# Shaping a minibinder against a Streptomyces DUF1876 protein

The target is a DUF1876 domain-containing protein from Streptomyces.

Target sequence: MGMQMKTTDDPLLVEIHDESGLIGSLFYVSRDEDDPDDTDEGWTAELRGFAYGVSRSTDYHPTATEAFAAARSLYDELLAVRRTAERFHRDQPIRTISTPMGGQPR

Starting binder: GLPFDLKDKTEEEAKQIAKKIVEENFPDLSYDFENASFEYISDNVRSFAFEETDKDGNNYILQIILYKDGSYTGYLFRLEPPQ

Structure prediction before any mutation:
């Protein structure tokens, strides 16, 4: 069993840990009531800090437990990404690229 | 169409997406797209590795990971010369 939830003083924030330590968080996202098109509300999990800085999040879920279950699948995918990189290369990457963050849907 | 979904892409279609990412981000390197390594990680994640050489003969591997929505992560590694 790799991933565990650890509660915090904030009831809307839960830490996610594995054997290496803190690898992510679960947190509650409220709908922006000033934006009628914003329907995103619920718990999401963000996993980070492994696989050479890859950070990915789950969709939104009604409960933290459901978001954590989705995070297990995401964890397995990110571990496979990391294992792929480690299998082909002995060293840390000398450069990382990613989708530009300023590239919001137009 | 408008919504991108990686699971609707063949390996070759995903490879062309990865190739474009490499060409846009590393225009000064010579790429061997024909000998790309491929790993099917899941319906939502694909991994390609392309070997490349600069004009001084240094060898690199560039790993491109494509995600469900068309976003990507890429890693550039320096390799020792083949023996």
């Amino acid at each position: 069993m790799g991933m565990q939830m650890k509660t915090t003083d904030d009831p809307l924030l839960v830490e996610i840990h594995d054997e290496s330590g803190l690898i992510g968080s679960l947190f509650y996202v409220s709908r922006d009531e000033d934006d009628p098109d914003d329907t995103d509300e619920g718990w999401t999990a963000e996993l980070r800090g492994f696989a050479y800085g890859v950070s990915r999040s789950t969709d939104y879920h009604p409960t933290a437990t459901e978001a954590f279950a989705a995070a297990r699948s995401l964890y397995d995918e990110l571990l496979a990404v990391r294992r792929t990189a480690e299998r082909f290369h002995r060293d840390q990457p000398i450069r990382t690229i990613s989708t530009p963050m300023g590239g919001q849907p137009r | 169409g408008l919504p991108f979904d990686l699971k609707d892409k063949t390996e070759e279609e995903a490879k062309q997406i990865a190739k474009k990412i490499v060409e846009e981000n590393f225009p000064d390197l010579s790429y061997d797209f024909e000998n790309a390594s491929f790993e099917y990680i899941s319906d939502n994640v694909r991994s390609f590795a392309f070997e490349e050489t600069d004009k001084d003969g240094n060898n690199y591997i560039l790993q491109i990971i494509l995600y469900k929505d068309g976003s990507y992560t890429g890693y550039l590694f320096r390799l020792e010369p083949p023996q």

Every structure and binding outcome here is computed rather than measured.

## The binder's fourth strand

The first design makes the swaps E39Y+F77I. Binder E39 hydrogen-bonds to target T84 and forms a salt bridge with R87, while binder F77 rests against target A85, H89, Q92 and P93. The pair is predicted to destabilize the complex. No reliable pose emerges; losing either the charge or the broad aromatic surface could be responsible.

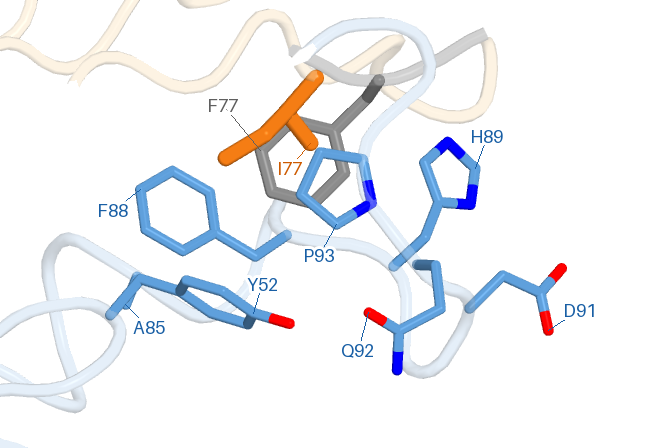
F77I beside target A85, H89, Q92 and P93, with the old side chain gray, the new one orange and target residues blue. Here and below, any dashes link polar atoms that lie close in one sampled model; the discussion ignores those that don't recur across predictions.

Y72E+G74S+L76F alters three residues whose backbones pair with target T99, I97 and I94/R95, respectively. Predicted binding decreases. The binder cannot be placed with confidence, perhaps because the new side chains disturb this strand pairing.

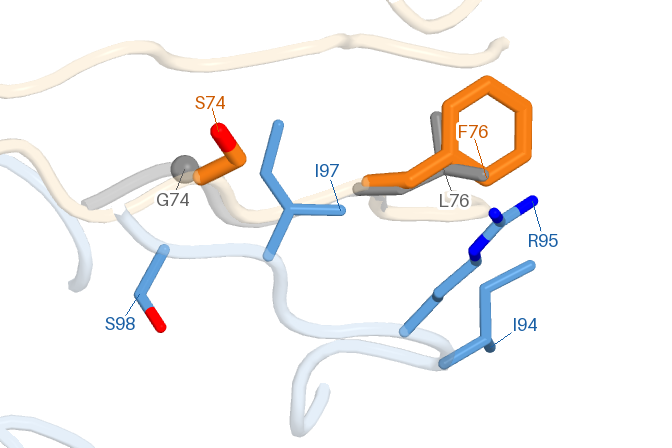
L76F and G74S, overlaid on the earlier pose, near target I94, R95, I97 and S98.

Y72V+L76P replaces the tyrosine lying along target I97 to T99 and the leucine against target I94 and R95. It renders the binder less potent in the prediction. The pose is uncertain, but proline lacks a backbone NH and would likely interrupt the pairing.

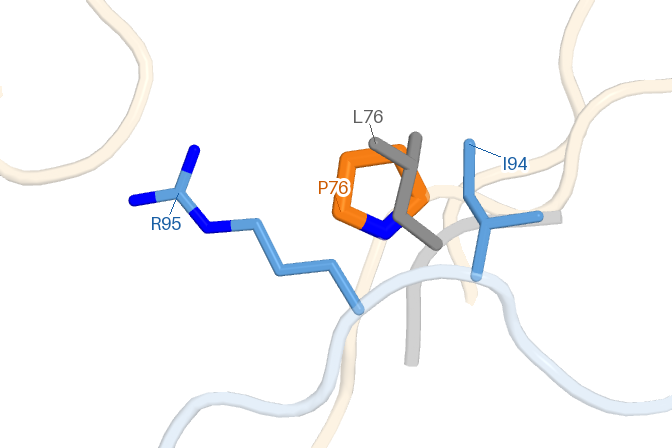
L76P, overlaid on the earlier pose, beside target I94 and R95.

## Across the target's helix and strand

In the starting binder, still the best design so far, N25 touches target I97, I41 touches target A80 and V81, and Y67 touches target R56. Given N25H+I41V+Y67F, the model expects greatly improved binding, and all three swaps carry forward.

The pose shifts: H25 grazes target I97, V41 meets target D76, and F67 lies against target S73 and E77. Binder E39 trades its hydrogen bond to target T84 for a salt bridge with R83. A smaller side chain at 41 and no hydroxyl at 67 may seat the sheet better on the target helix, though no swap is tested alone.

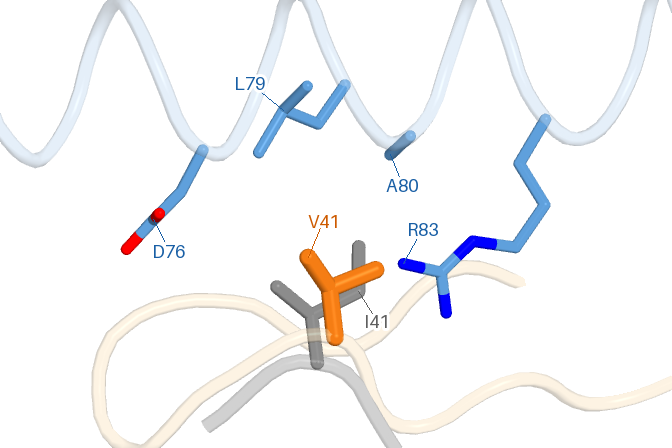
I41V near target D76, A80 and R83, with the old binder overlaid on the new pose.

I65V+L76D trims an isoleucine now touching target E77 and A80, and puts a charge where leucine meets target I94 and R95. This appears to leave predicted affinity far lower. V65 touches target V81, while binder D76 keeps the backbone bonds and adds a salt bridge to target R95. That bridge may not repay the lost hydrophobic surface.

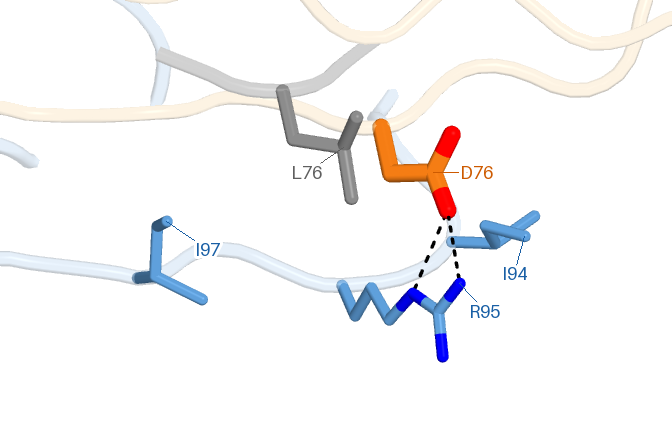
L76D beside target I94, R95 and I97.

Binder A49 has no lasting target contact, and I64 only brushes target I97. If we introduce A49L+I64K, we see much looser modelled binding. There is no dependable pose to inspect; added bulk or charge may upset the binder's own sheet.

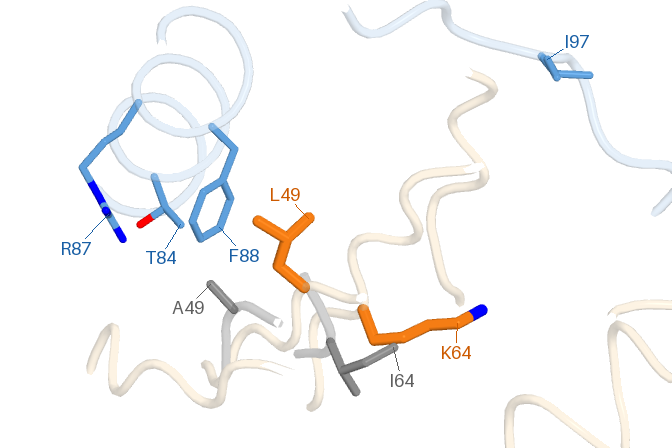
A49L and I64K with target T84, R87, F88 and I97.

G74H+Y75L changes the glycine paired with target I97 and a tyrosine that contacts target F50, V81, P93 and T96 and hydrogen-bonds to E77. The predicted outcome is a strongly destabilized complex. The binder sits differently, with H74 skimming target S98 to P100 and L75 against target Y52 and V54. Crowding at 74 and loss of the tyrosine's reach are both plausible causes.

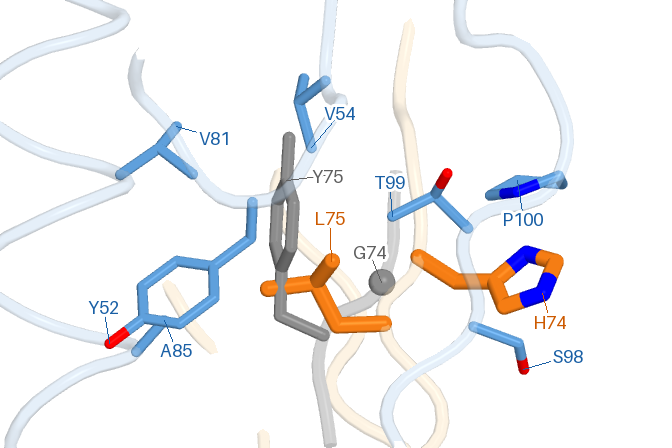
Y75L and G74H with target Y52, V54, S98, T99 and P100.

## The binder's loops

D28E+L29F changes two loop residues that lack stable target contacts. Computed binding increases, making this the best design so far. E28 forms a salt bridge with target R95, and binder F26 regains contact with that arginine, while F29 finds no steady partner. Glutamate's extra reach is a likely reason, although F29 could help indirectly.

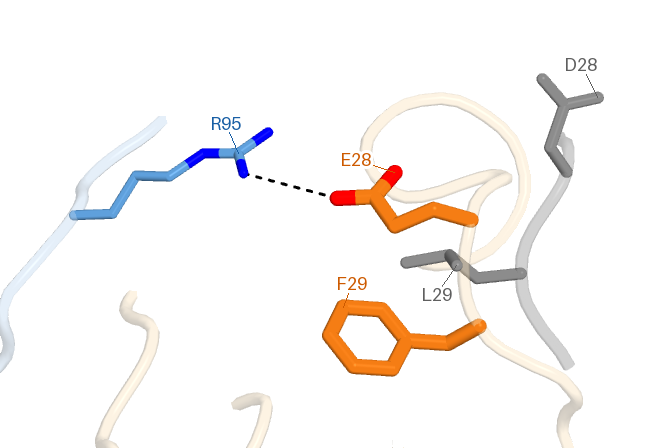
D28E and L29F near target R95, with the old binder overlaid on the new pose.

In P27D+L62H+F67N, only the phenylalanine starts with a regular partner, target E77. The swaps are predicted to make the binder far less potent. None of the new residues holds a target contact, and binder H25, F26 and E28 lose contacts with target I97 or R95. A disturbed loop may compound the loss of the ring.

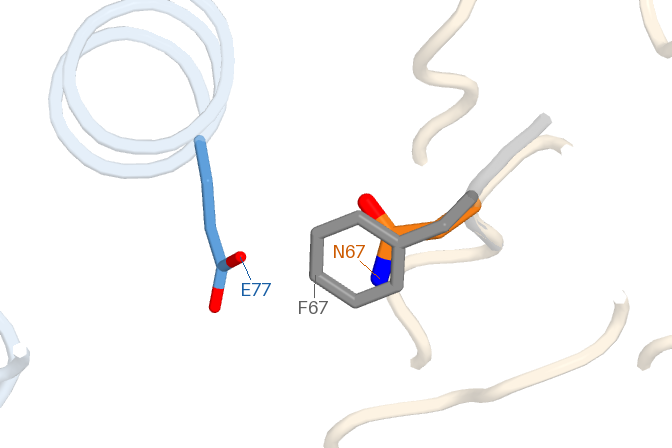
F67N near target E77, with the old binder overlaid on the new pose.

Binder N44 touches target S73 and hydrogen-bonds to D76, binder A49 has no steady partner, and binder D69 grazes target P105. With N44W+A49S+D69Y, expected binding is diminished. W44 meets target P105, S49 brushes target T84, and Y69 makes no lasting contact. Giving up the asparagine's hydrogen bond may be the cost.

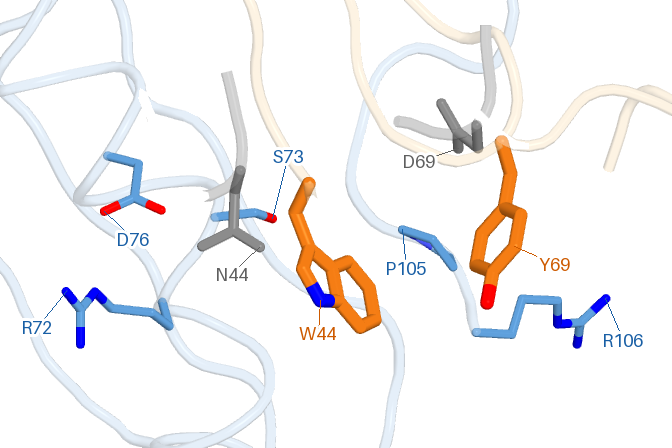
N44W and D69Y with target S73, D76 and P105.

## The binder's helix and sheet face

H25G+F38Q+I65N replaces the histidine on target I97, a phenylalanine without steady target contact, and the isoleucine on target E77. Modelled affinity ends up much lower. G25 only skims target R95, while N65 still meets target E77. Glycine may loosen the binder's helix, and the two polar replacements may weaken its packing.

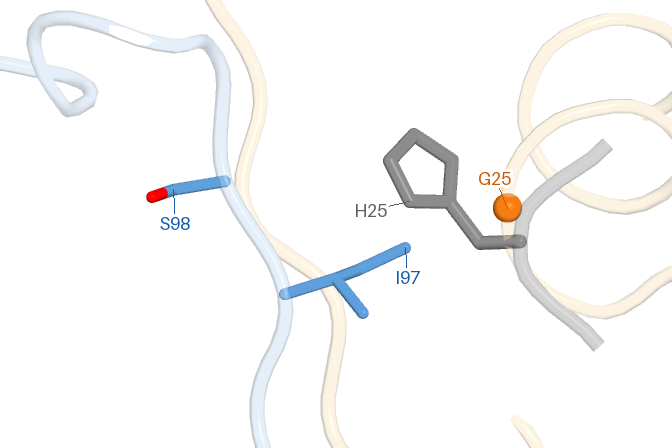
H25G near target I97 and S98.

Binder I21 lightly touches target I97, and I61 leans on target F88. Introducing I21T+I61A gives much looser predicted binding. T21 loses that light contact, while A61 still reaches target F88. The smaller side chains probably bury less hydrophobic surface, at the interface or within the binder.

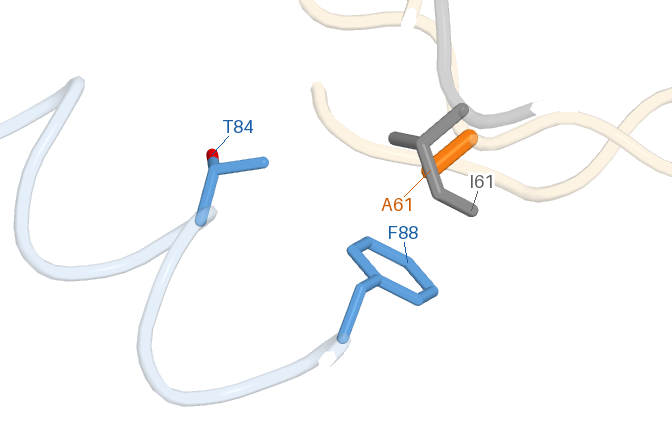
I61A beside target T84 and F88.

Next comes Y40R+I65H+T73S. Y40 has no consistent partner, I65 touches target E77, and T73 lies against target R56 and E77, hydrogen-bonding to the latter. The swaps greatly destabilize the modelled complex. R40 stays unengaged, H65 still touches target E77, and S73 keeps only the hydrogen bond. Binder V45 and Q63 lose packing against target D76 and T84, suggesting a poorer fit along the helix.

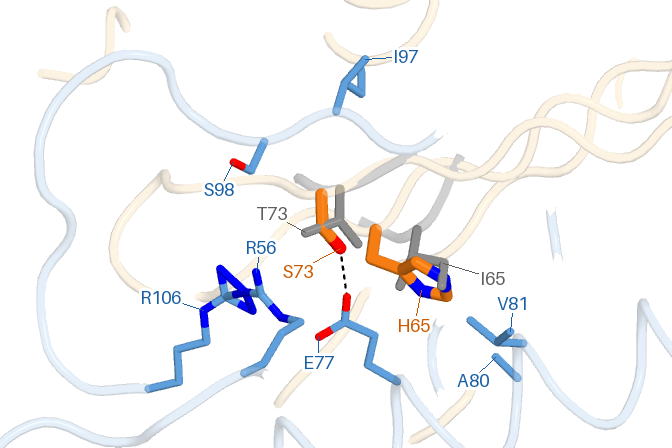
T73S and I65H with target R56, E77, A80 and V81.

I65L+L79I exchanges isomers at positions touching target E77 and F88, respectively. Predicted binding decreases sharply. Both residues keep their partners, so the contacts do not explain the drop; side-chain branching may matter.

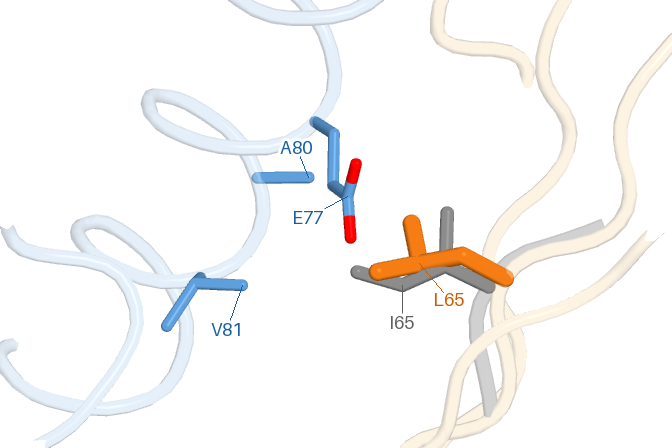
I65L beside target E77, A80 and V81.

## Along the target's strand

H25N+F26Y restores the original asparagine where histidine meets target I97, and adds a hydroxyl to the ring on target R95 and I97. This renders the binder much less potent, as modelled. Neither new residue keeps a steady contact, which suggests that covering this stretch of strand matters.

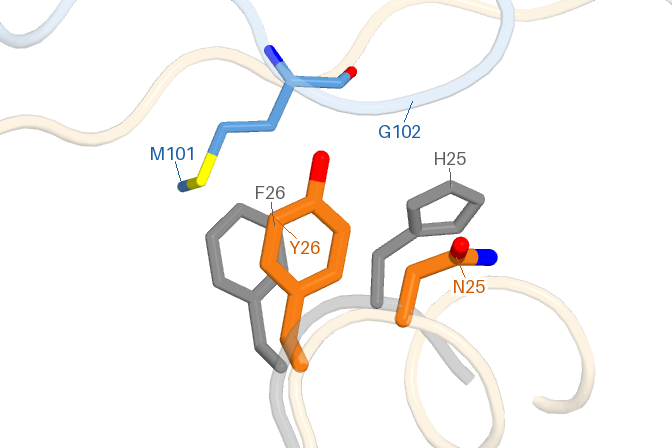
F26Y and H25N with target M101 and G102, the old binder overlaid on the new pose.

Binder Y72 lies on target S98 and T99, pairing backbones with the latter, and L79 touches target F88. Given Y72E+L79R, the model expects diminished binding. E72 trades its contacts for a salt bridge to target R106, and R79 sits near target R90. Lost packing and repulsion between the arginines probably outweigh the bridge.

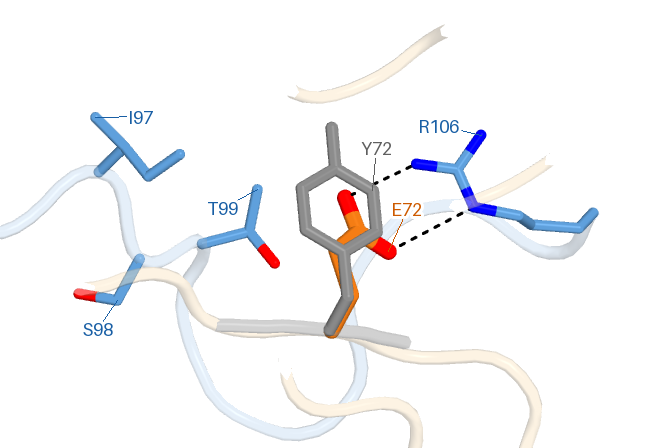
Y72E with target S98, T99 and R106.

F67Q+G74Q+L76Q replaces the ring on target E77 and the residues paired with target I97, I94 and R95. It would seem to leave computed affinity far lower. Q67 hydrogen-bonds to target E77, but Q74 and Q76 lose the backbone pairing, and binder E28 loses its bridge to target R95. The paired strands appear to come apart here.

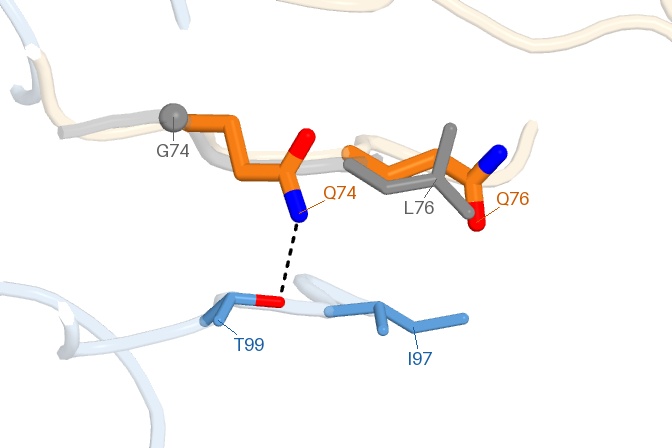
L76Q and G74Q near target I97 and T99, with the old binder overlaid on the new pose.

## The whole interface

The best design overall carries N25H+D28E+L29F+I41V+Y67F. It is predicted to bind far better than the start, with a confidently modelled interface.

Final binder: GLPFDLKDKTEEEAKQIAKKIVEEHFPEFSYDFENASFEYVSDNVRSFAFEETDKDGNNYILQIILFKDGSYTGYLFRLEPPQ

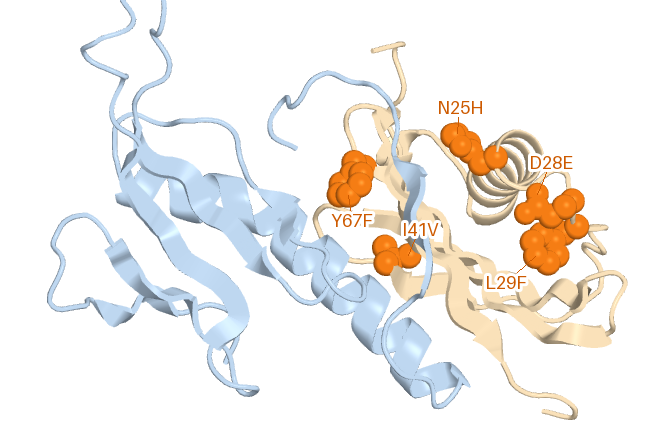
The final complex, with the target pale blue, the binder pale orange and side chains that differ from the start as orange spheres.

The predictions favor a binder strand that pairs with target I94 to T99 through Y72, G74 and L76: an aromatic, a glycine and an aliphatic residue. Binder Y75 and F77 supply rings that span the target's helix and strand region. Binder H25 and F26 cover target I97, with the long acidic E28 reaching target R95.

Along the target helix, they favor hydrophobic I65 and F67 against target E77, aliphatic I61 and L79 against target F88, and hydrogen bonds from binder N44, Q63 and T73 to target D76, T84 and E77, respectively.

Because the swaps come in groups, each single-position preference is an inference. Taken together, the predictions argue against adding a side chain at binder position 74, putting proline or polar residues at 76, replacing I65 even conservatively, or giving up established packing for a new salt bridge.